NusB is a bacterial transcription antitermination protein. The site in question is mostly helical, with hydrophobic and aromatic side chains bordered by polar and acidic ones.

Target sequence: MLKAQLNTKSISRIAAIQTMYQYEDGENDIDIETLLLKLIDFYKNEDIKSDYELDSKSKLKPRPSYNHLKELVKFSHENLEEIDAIIETHLTKEWTLQKMPKLLTATLRVAICEIKYFPETPRKVIINEYTDIASDMLDEGEIGFVNSVLDHYSTKKI

The starting minibinder, 64 residues long: RMSLRDAVRFARAVFRAARRDDDDDDEDTERYLRRAVKAFYHFYFDDLDDDDFERIVAAAKRRR

Co-folded model of the target and the binder:
Amino acid sequence: MLKAQLNTKSISRIAAIQTMYQYEDGENDIDIETLLLKLIDFYKNEDIKSDYELDSKSKLKPRPSYNHLKELVKFSHENLEEIDAIIETHLTKEWTLQKMPKLLTATLRVAICEIKYFPETPRKVIINEYTDIASDMLDEGEIGFVNSVLDHYSTKKI
Amino acid sequence: RMSLRDAVRFARAVFRAARRDDDDDDEDTERYLRRAVKAFYHFYFDDLDDDDFERIVAAAKRRR
């Protein structure tokens, strides 16, 4: 039960990163809530299809925590300007947000959002989770950058 | 539109999160990976090519 609960939040974080990535990559024509609901519908439809195949096996199916996913996306989107300003304080003069790889940007946006707006989760846990996610998704230098930014931000008194 | 490279990156992360400390060759885990790839990318890759789908699945199973 504890292992399954941890997996749902990790999947929620990845799905939130995907939602923010897709929203930025798409035109401004799609409402982010509509995009999120379409992603959730695909997850739920695959869960239903999988249930038809469970008669001989009693395993929990991987899925996001839908409430956590919705909250991460909502708060990331609503506070995007402030979150981006935080990211920019960690960039050198030669870098801009527009020059950053989109996946790195989306990862930092959701991670900073969780540190700033979800105090019920300890900051060390958040840093470890997003560093682990980054190790699966990003290049070696980008993983170090994520860990450095999140560690620096989480210890800053502002 | 999401690039194939980024699709592989997302699939890898979901695969690792779904397995977390499980065996590498679990058939149920591979079935979950394939469902996750389909669920994540069905909307964005309405007609995902079979070769690209299998490429995403294979790459997601690999350690970096």

All structures and binding effects here are computed rather than measured, and may be mistaken. Each mutant is built on the current lead and compared with it.

## Asp26 and Arg64

The first mutant has tryptophan in place of Asp26 and valine in place of Arg64. Of these binder loop residues, only Arg64 reaches NusB, grazing its Ser135. The prediction: probably a neutral pair of changes. Neither newcomer finds a steady contact, so the starting design stays.

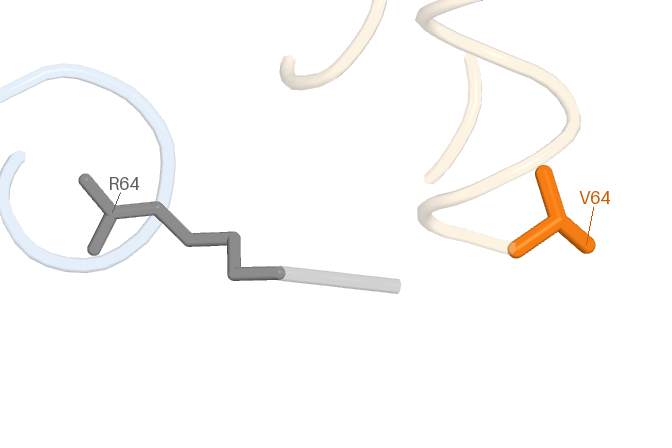
Valine (orange) in place of Arg64 (gray), with no target residue (blue in other close-ups) near enough to draw. Here and below, any dashes link polar atoms that lie close in one sampled model; the text goes by what most predictions agree on, which may be fewer bonds.

## Arg19 and Tyr44

The binder is altered by glutamine in place of Arg19, which has no lasting contact, and leucine in place of Tyr44, which rests on NusB's Gln22. Its modelled grip stays about as it was. Gln19 remains free and Leu44 only brushes the target's Gln18 and Gln22, suggesting that neither loop position contributes much here.

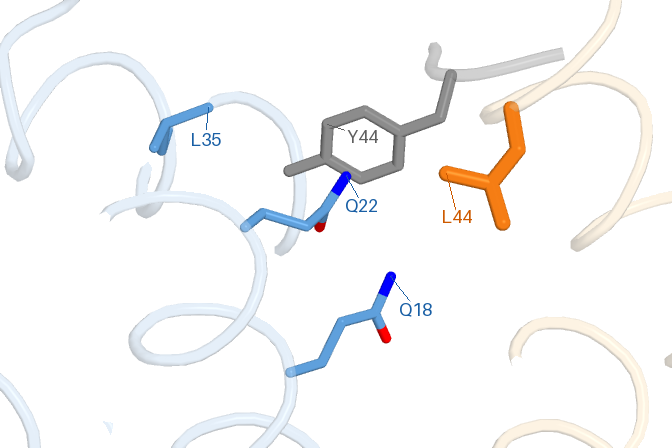
Leucine in place of Tyr44, with NusB's Gln18, Gln22 and Leu35.

## Phe10 and Arg19

Next come lysine in place of Phe10 and asparagine in place of the free Arg19. From helix 1, Phe10 nestles among NusB's Ile17, Gln18, Tyr21, Leu103 and Met137. Here's what the pair does: it sharply lowers predicted affinity. No reliable pose emerges. A charge in a largely hydrophobic pocket is the likely cause, though the changes aren't separated.

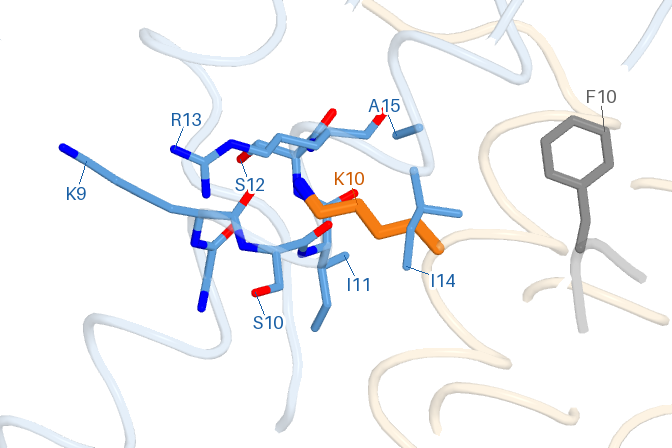
Lysine in place of Phe10, overlaid on the earlier pose, with NusB's Thr8 through Ala15.

## Ala13 and Arg64

The binder's Ala13, in helix 1, sits against NusB's Ile14 and Met137, while its Arg64 grazes the target's Ser135. If valine goes in place of Ala13 and glutamine in place of Arg64, binding is expected to weaken. The pose becomes uncertain, perhaps because branched valine crowds a close fit.

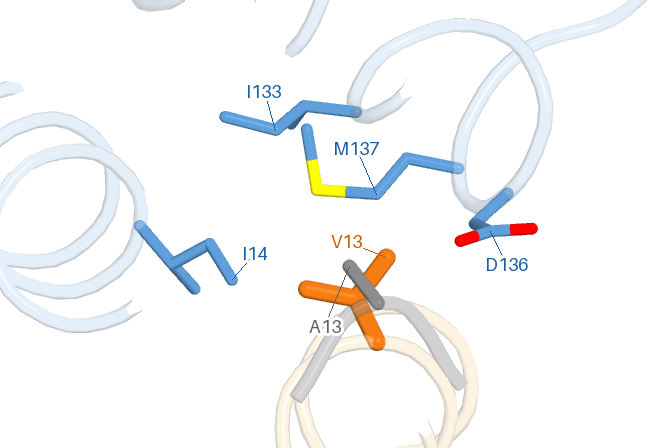
Valine in place of Ala13, with NusB's Ile14, Ile133, Asp136 and Met137.

## Ala39

This mutant has tryptophan in place of Ala39, a helix 2 residue touching NusB's Phe42 and Glu46. The prediction: probably a neutral change. The ring reaches the target's Gln18, Leu39 and Phe42, but packing lost elsewhere may offset that.

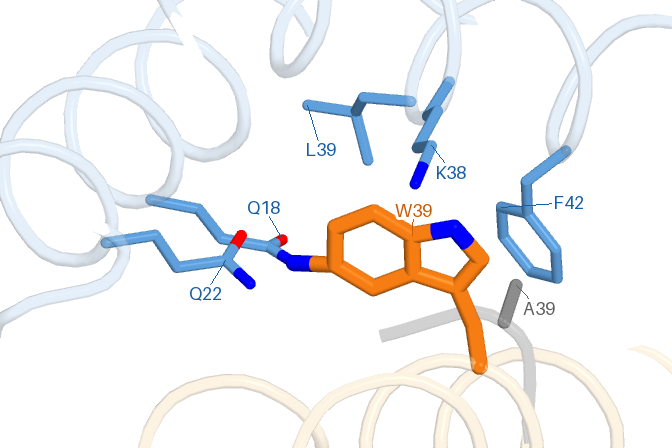
Tryptophan in place of Ala39, with NusB's Gln18, Leu39 and Phe42.

## Tyr32

Helix 2 is altered by phenylalanine in place of Tyr32, which lies against NusB's Lys61 and Pro62. The predicted grip tightens, making this the current lead. The binder shifts, and Phe32 meets the target's Ile11, Tyr43, Pro62, Arg63 and Pro64. Shedding the hydroxyl probably lets the ring settle into this mostly nonpolar patch.

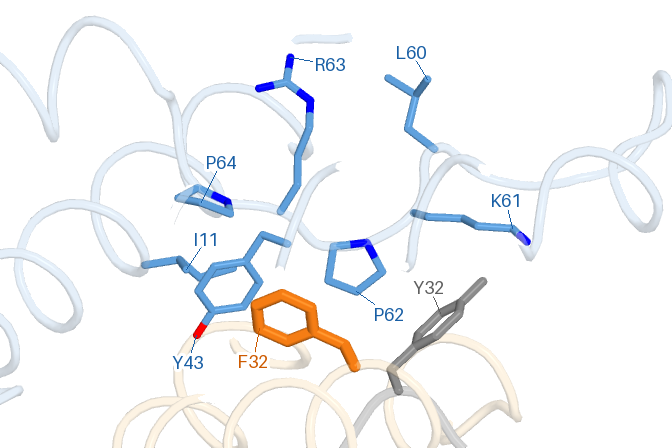
Phenylalanine in place of Tyr32, with NusB's Ile11, Tyr43 and Leu60 through Pro64.

## Arg1 and Arg9

Now serine goes in place of Arg1, which skims NusB's Asp25 and Glu27, and glycine in place of Arg9. That helix 1 arginine touches the target's Leu103, hydrogen-bonds to its Met137 backbone and forms a salt bridge with its Asp139. Together they raise computed affinity, and both are kept.

Ser1 and Gly9 make only glancing contacts, but the binder's Arg5, Asp6 and Arg12 pick up NusB's Glu142, Leu103 and Asp136, respectively. Removing a long side chain may let its neighbours approach.

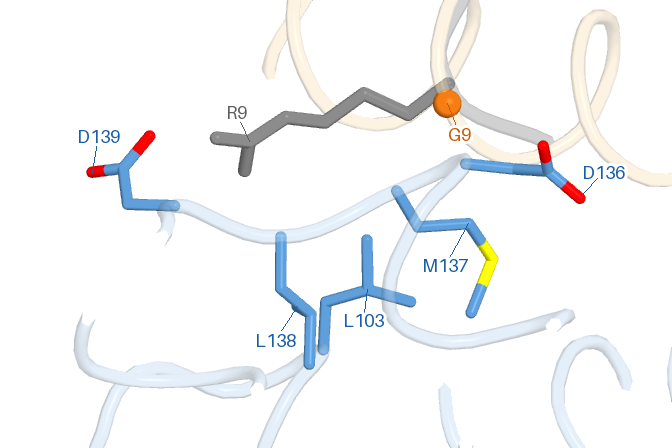
Glycine in place of Arg9, with NusB's Leu103 and Asp136 through Asp139.

## Phe40

If methionine is introduced in place of Phe40, a helix 2 residue leaning on NusB's Gln18, binding is predicted to improve. Met40's backbone hydrogen-bonds to the target's Gln22, which the binder's Met2 now touches too. A flexible chain may fit among these glutamines more easily than a rigid ring. Met40 joins the current lead.

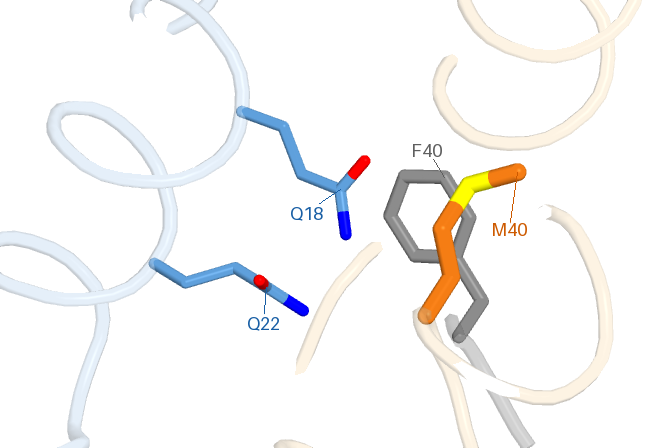
Methionine in place of Phe40, with NusB's Gln18 and Gln22.

## Val14 and Phe43

Here asparagine stands in place of Val14, which meets NusB's Ile14 from helix 1, and glutamate in place of Phe43, a loop residue against the target's Lys38 and Phe42. The prediction: probably a better binder, so both carry forward.

Neither new residue makes much contact. However, the binder's Ala39 gains a backbone hydrogen bond to NusB's Gln18, and its Tyr44 settles against the target's Ile30 and Lys38, so the benefit may be indirect.

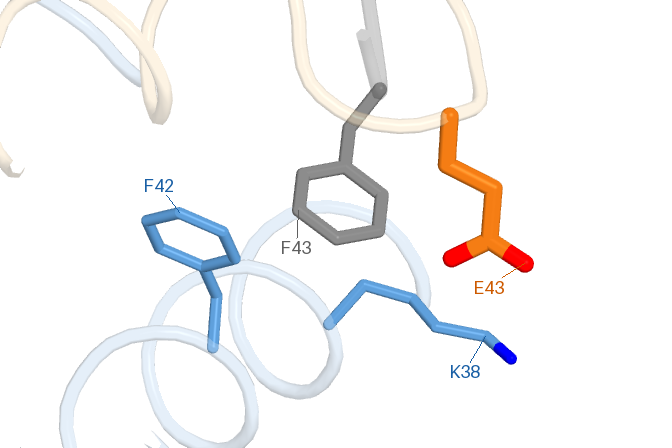
Glutamate in place of Phe43, with NusB's Lys38 and Phe42.

## Arg12 and Ala13

Helix 1 is altered by glycine in place of Arg12 and valine in place of Ala13. Both originals touch NusB's Asp136, and the alanine also meets its Ile14 and Met137. The modelled grip loosens greatly, leaving no dependable pose. Valine may again be too bulky, and glycine could destabilize the helix.

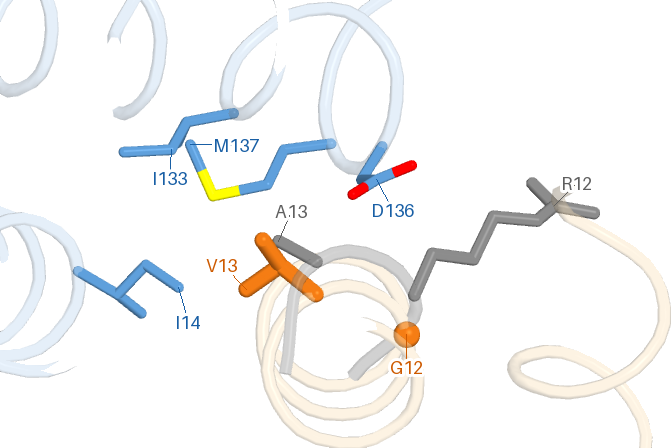
Glycine in place of Arg12 and valine in place of Ala13, with NusB's Ile14, Asp136 and Met137.

## Tyr44

The binder's Tyr44 now rests on NusB's Ile30 and Lys38. Here's what phenylalanine in its place does: it leaves predicted affinity about unchanged. Phe44 holds no steady contact, which suggests that this packing is dispensable.

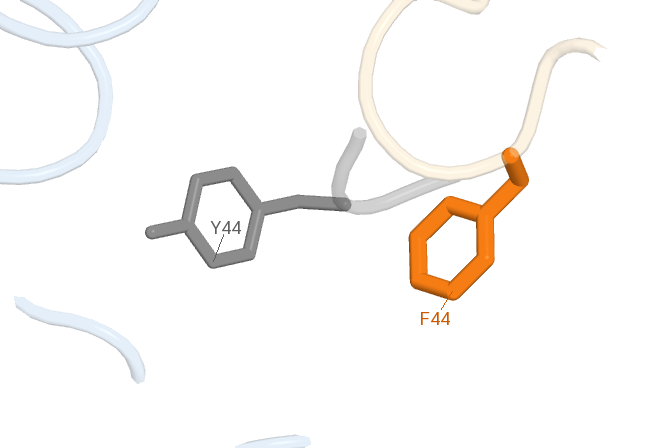
Phenylalanine in place of Tyr44, with no target residue near enough to draw.

## Ala18

If leucine goes in place of Ala18, which meets NusB's Pro62 from the end of helix 1, binding is expected to weaken greatly. Leucine adds contact with the target's Ile11, yet the binder's Tyr44 and Arg64 each lose an interaction. Extra bulk may nudge the whole binder out of position.

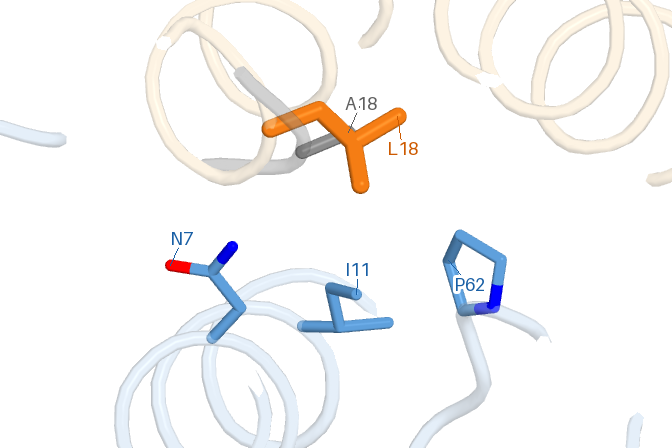
Leucine in place of Ala18, with NusB's Asn7, Ile11 and Pro62.

## Asp6 and Ala18

This mutant puts serine in place of Asp6, which hydrogen-bonds to NusB's Tyr21 and touches its Leu103, and glutamate in place of Ala18, beside the target's Pro62. The prediction: probably a far worse binder. Ser6 keeps the hydrogen bond, while Glu18 reaches NusB's Ile11 and the binder's Phe32 loses both that residue and the target's Tyr43. Crowding at position 18 is again plausible, though serine may contribute.

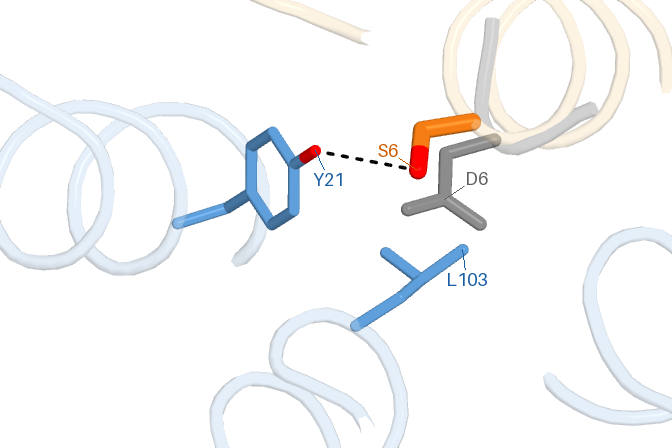
Serine in place of Asp6, with NusB's Tyr21 and Leu103.

## Ser1 and Arg35

The binder is altered by arginine in place of Ser1, whose backbone hydrogen-bonds to NusB's Asp25, and glutamine in place of Arg35. From helix 2, Arg35 touches the target's Phe42, Tyr43 and Glu46, pairs with its Asp47 and hydrogen-bonds to its Pro62 backbone. The computed grip holds about steady. Arg1 keeps the backbone bond, but Gln35 retains only NusB's Glu46. The contacts don't explain why this costs so little.

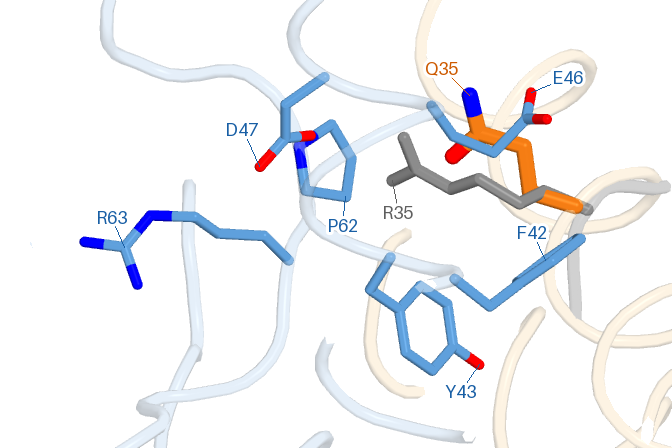
Glutamine in place of Arg35, with NusB's Phe42, Tyr43, Glu46 and Asp47.

## Ala36

The binder's Ala36, in helix 2, just brushes NusB's Tyr43. Here's what valine in its place does: it lowers predicted affinity. Valine grazes the target's Phe42 and may displace the binder's Arg35, which loses NusB's Tyr43 and Asp47 and pairs with its Glu46 instead. Valine also suits helices less well than alanine.

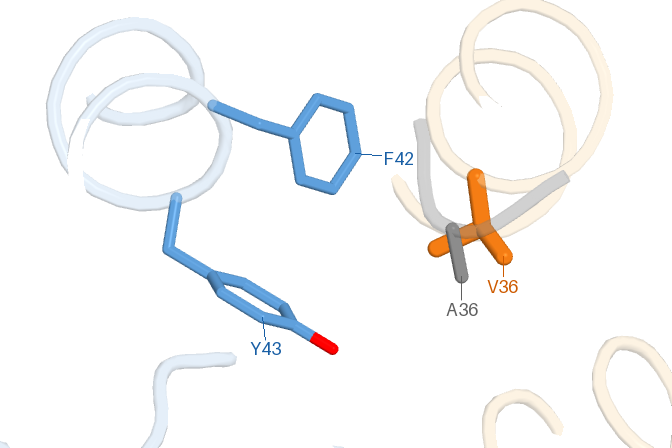
Valine in place of Ala36, with NusB's Phe42 and Tyr43.

## Asp21

If isoleucine is introduced in place of Asp21, a loop residue without a steady partner, modelled binding stays about the same. Ile21 reaches NusB's Asn7 and Pro62, but packing from a presumably mobile loop may be worth little.

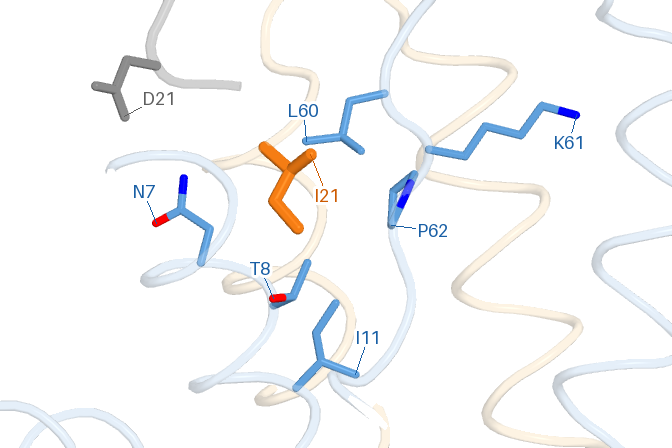
Isoleucine in place of Asp21, with NusB's Asn7, Ile11 and Pro62.

## Ala13 and Lys38

Here methionine stands in place of Ala13, against NusB's Ile14, Asp136 and Met137, and tyrosine in place of the binder's Lys38, which touches the target's Phe42 from helix 2. The prediction: probably a much worse binder. Met13 meets NusB's Ile14, Ile133 and Met137, while Tyr38 finds no lasting contact. Bulk at position 13 may again interfere, though either change could be responsible.

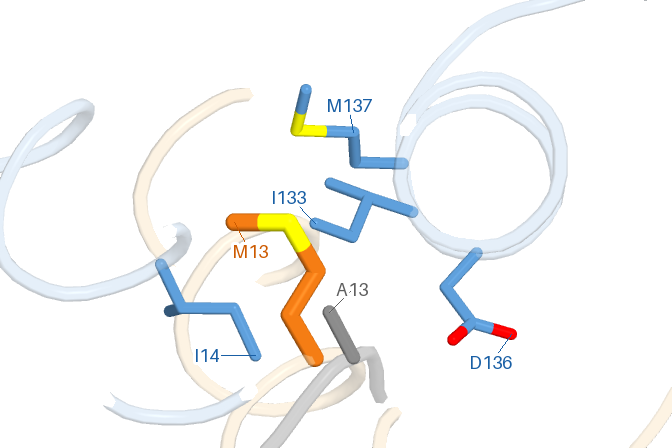
Methionine in place of Ala13, with NusB's Ile14, Ile133, Asp136 and Met137.

## What NusB wants from a binder

The best design carries Ser1, Gly9, Asn14, Phe32, Met40 and Glu43. It is predicted to bind far better than the start, with a confidently modelled interface.

Final sequence: SMSLRDAVGFARANFRAARRDDDDDDEDTERFLRRAVKAMYHEYFDDLDDDDFERIVAAAKRRR

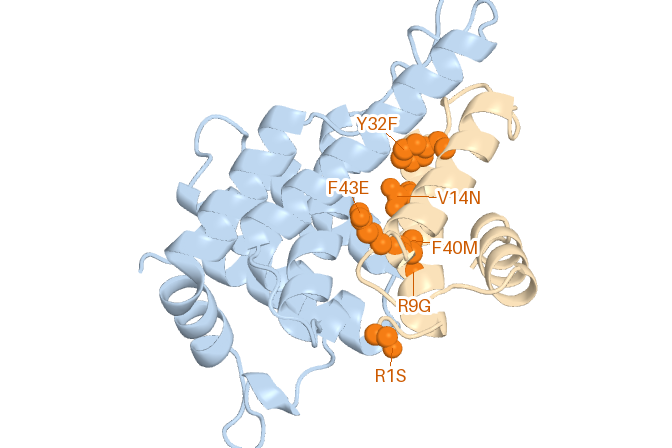
The final complex, with NusB pale blue, the binder pale orange and the changed side chains as orange spheres.

The predictions favor two nonpolar aromatic anchors: Phe10 against NusB's Ile17, Tyr21, Leu103 and Met137, and Phe32 against its Ile11, Tyr43 and Pro62. They prefer flexible methionine to phenylalanine at binder position 40, where helix 2's backbone hydrogen-bonds to the target's glutamines. The binder's Arg5 and Arg16 pair with NusB's Asp139 and Asp136, though neither is tested. Small residues at binder positions 1 and 9, and polar ones at 14 and 43, are favored as pairs.

The predictions also favor keeping alanine at binder positions 18 and 36, and probably 13, which is never changed alone. They argue against bulk at those positions and probably against charge at position 10, while the larger hydrophobic residues tried at 21, 26 and 39 bring no clear gain.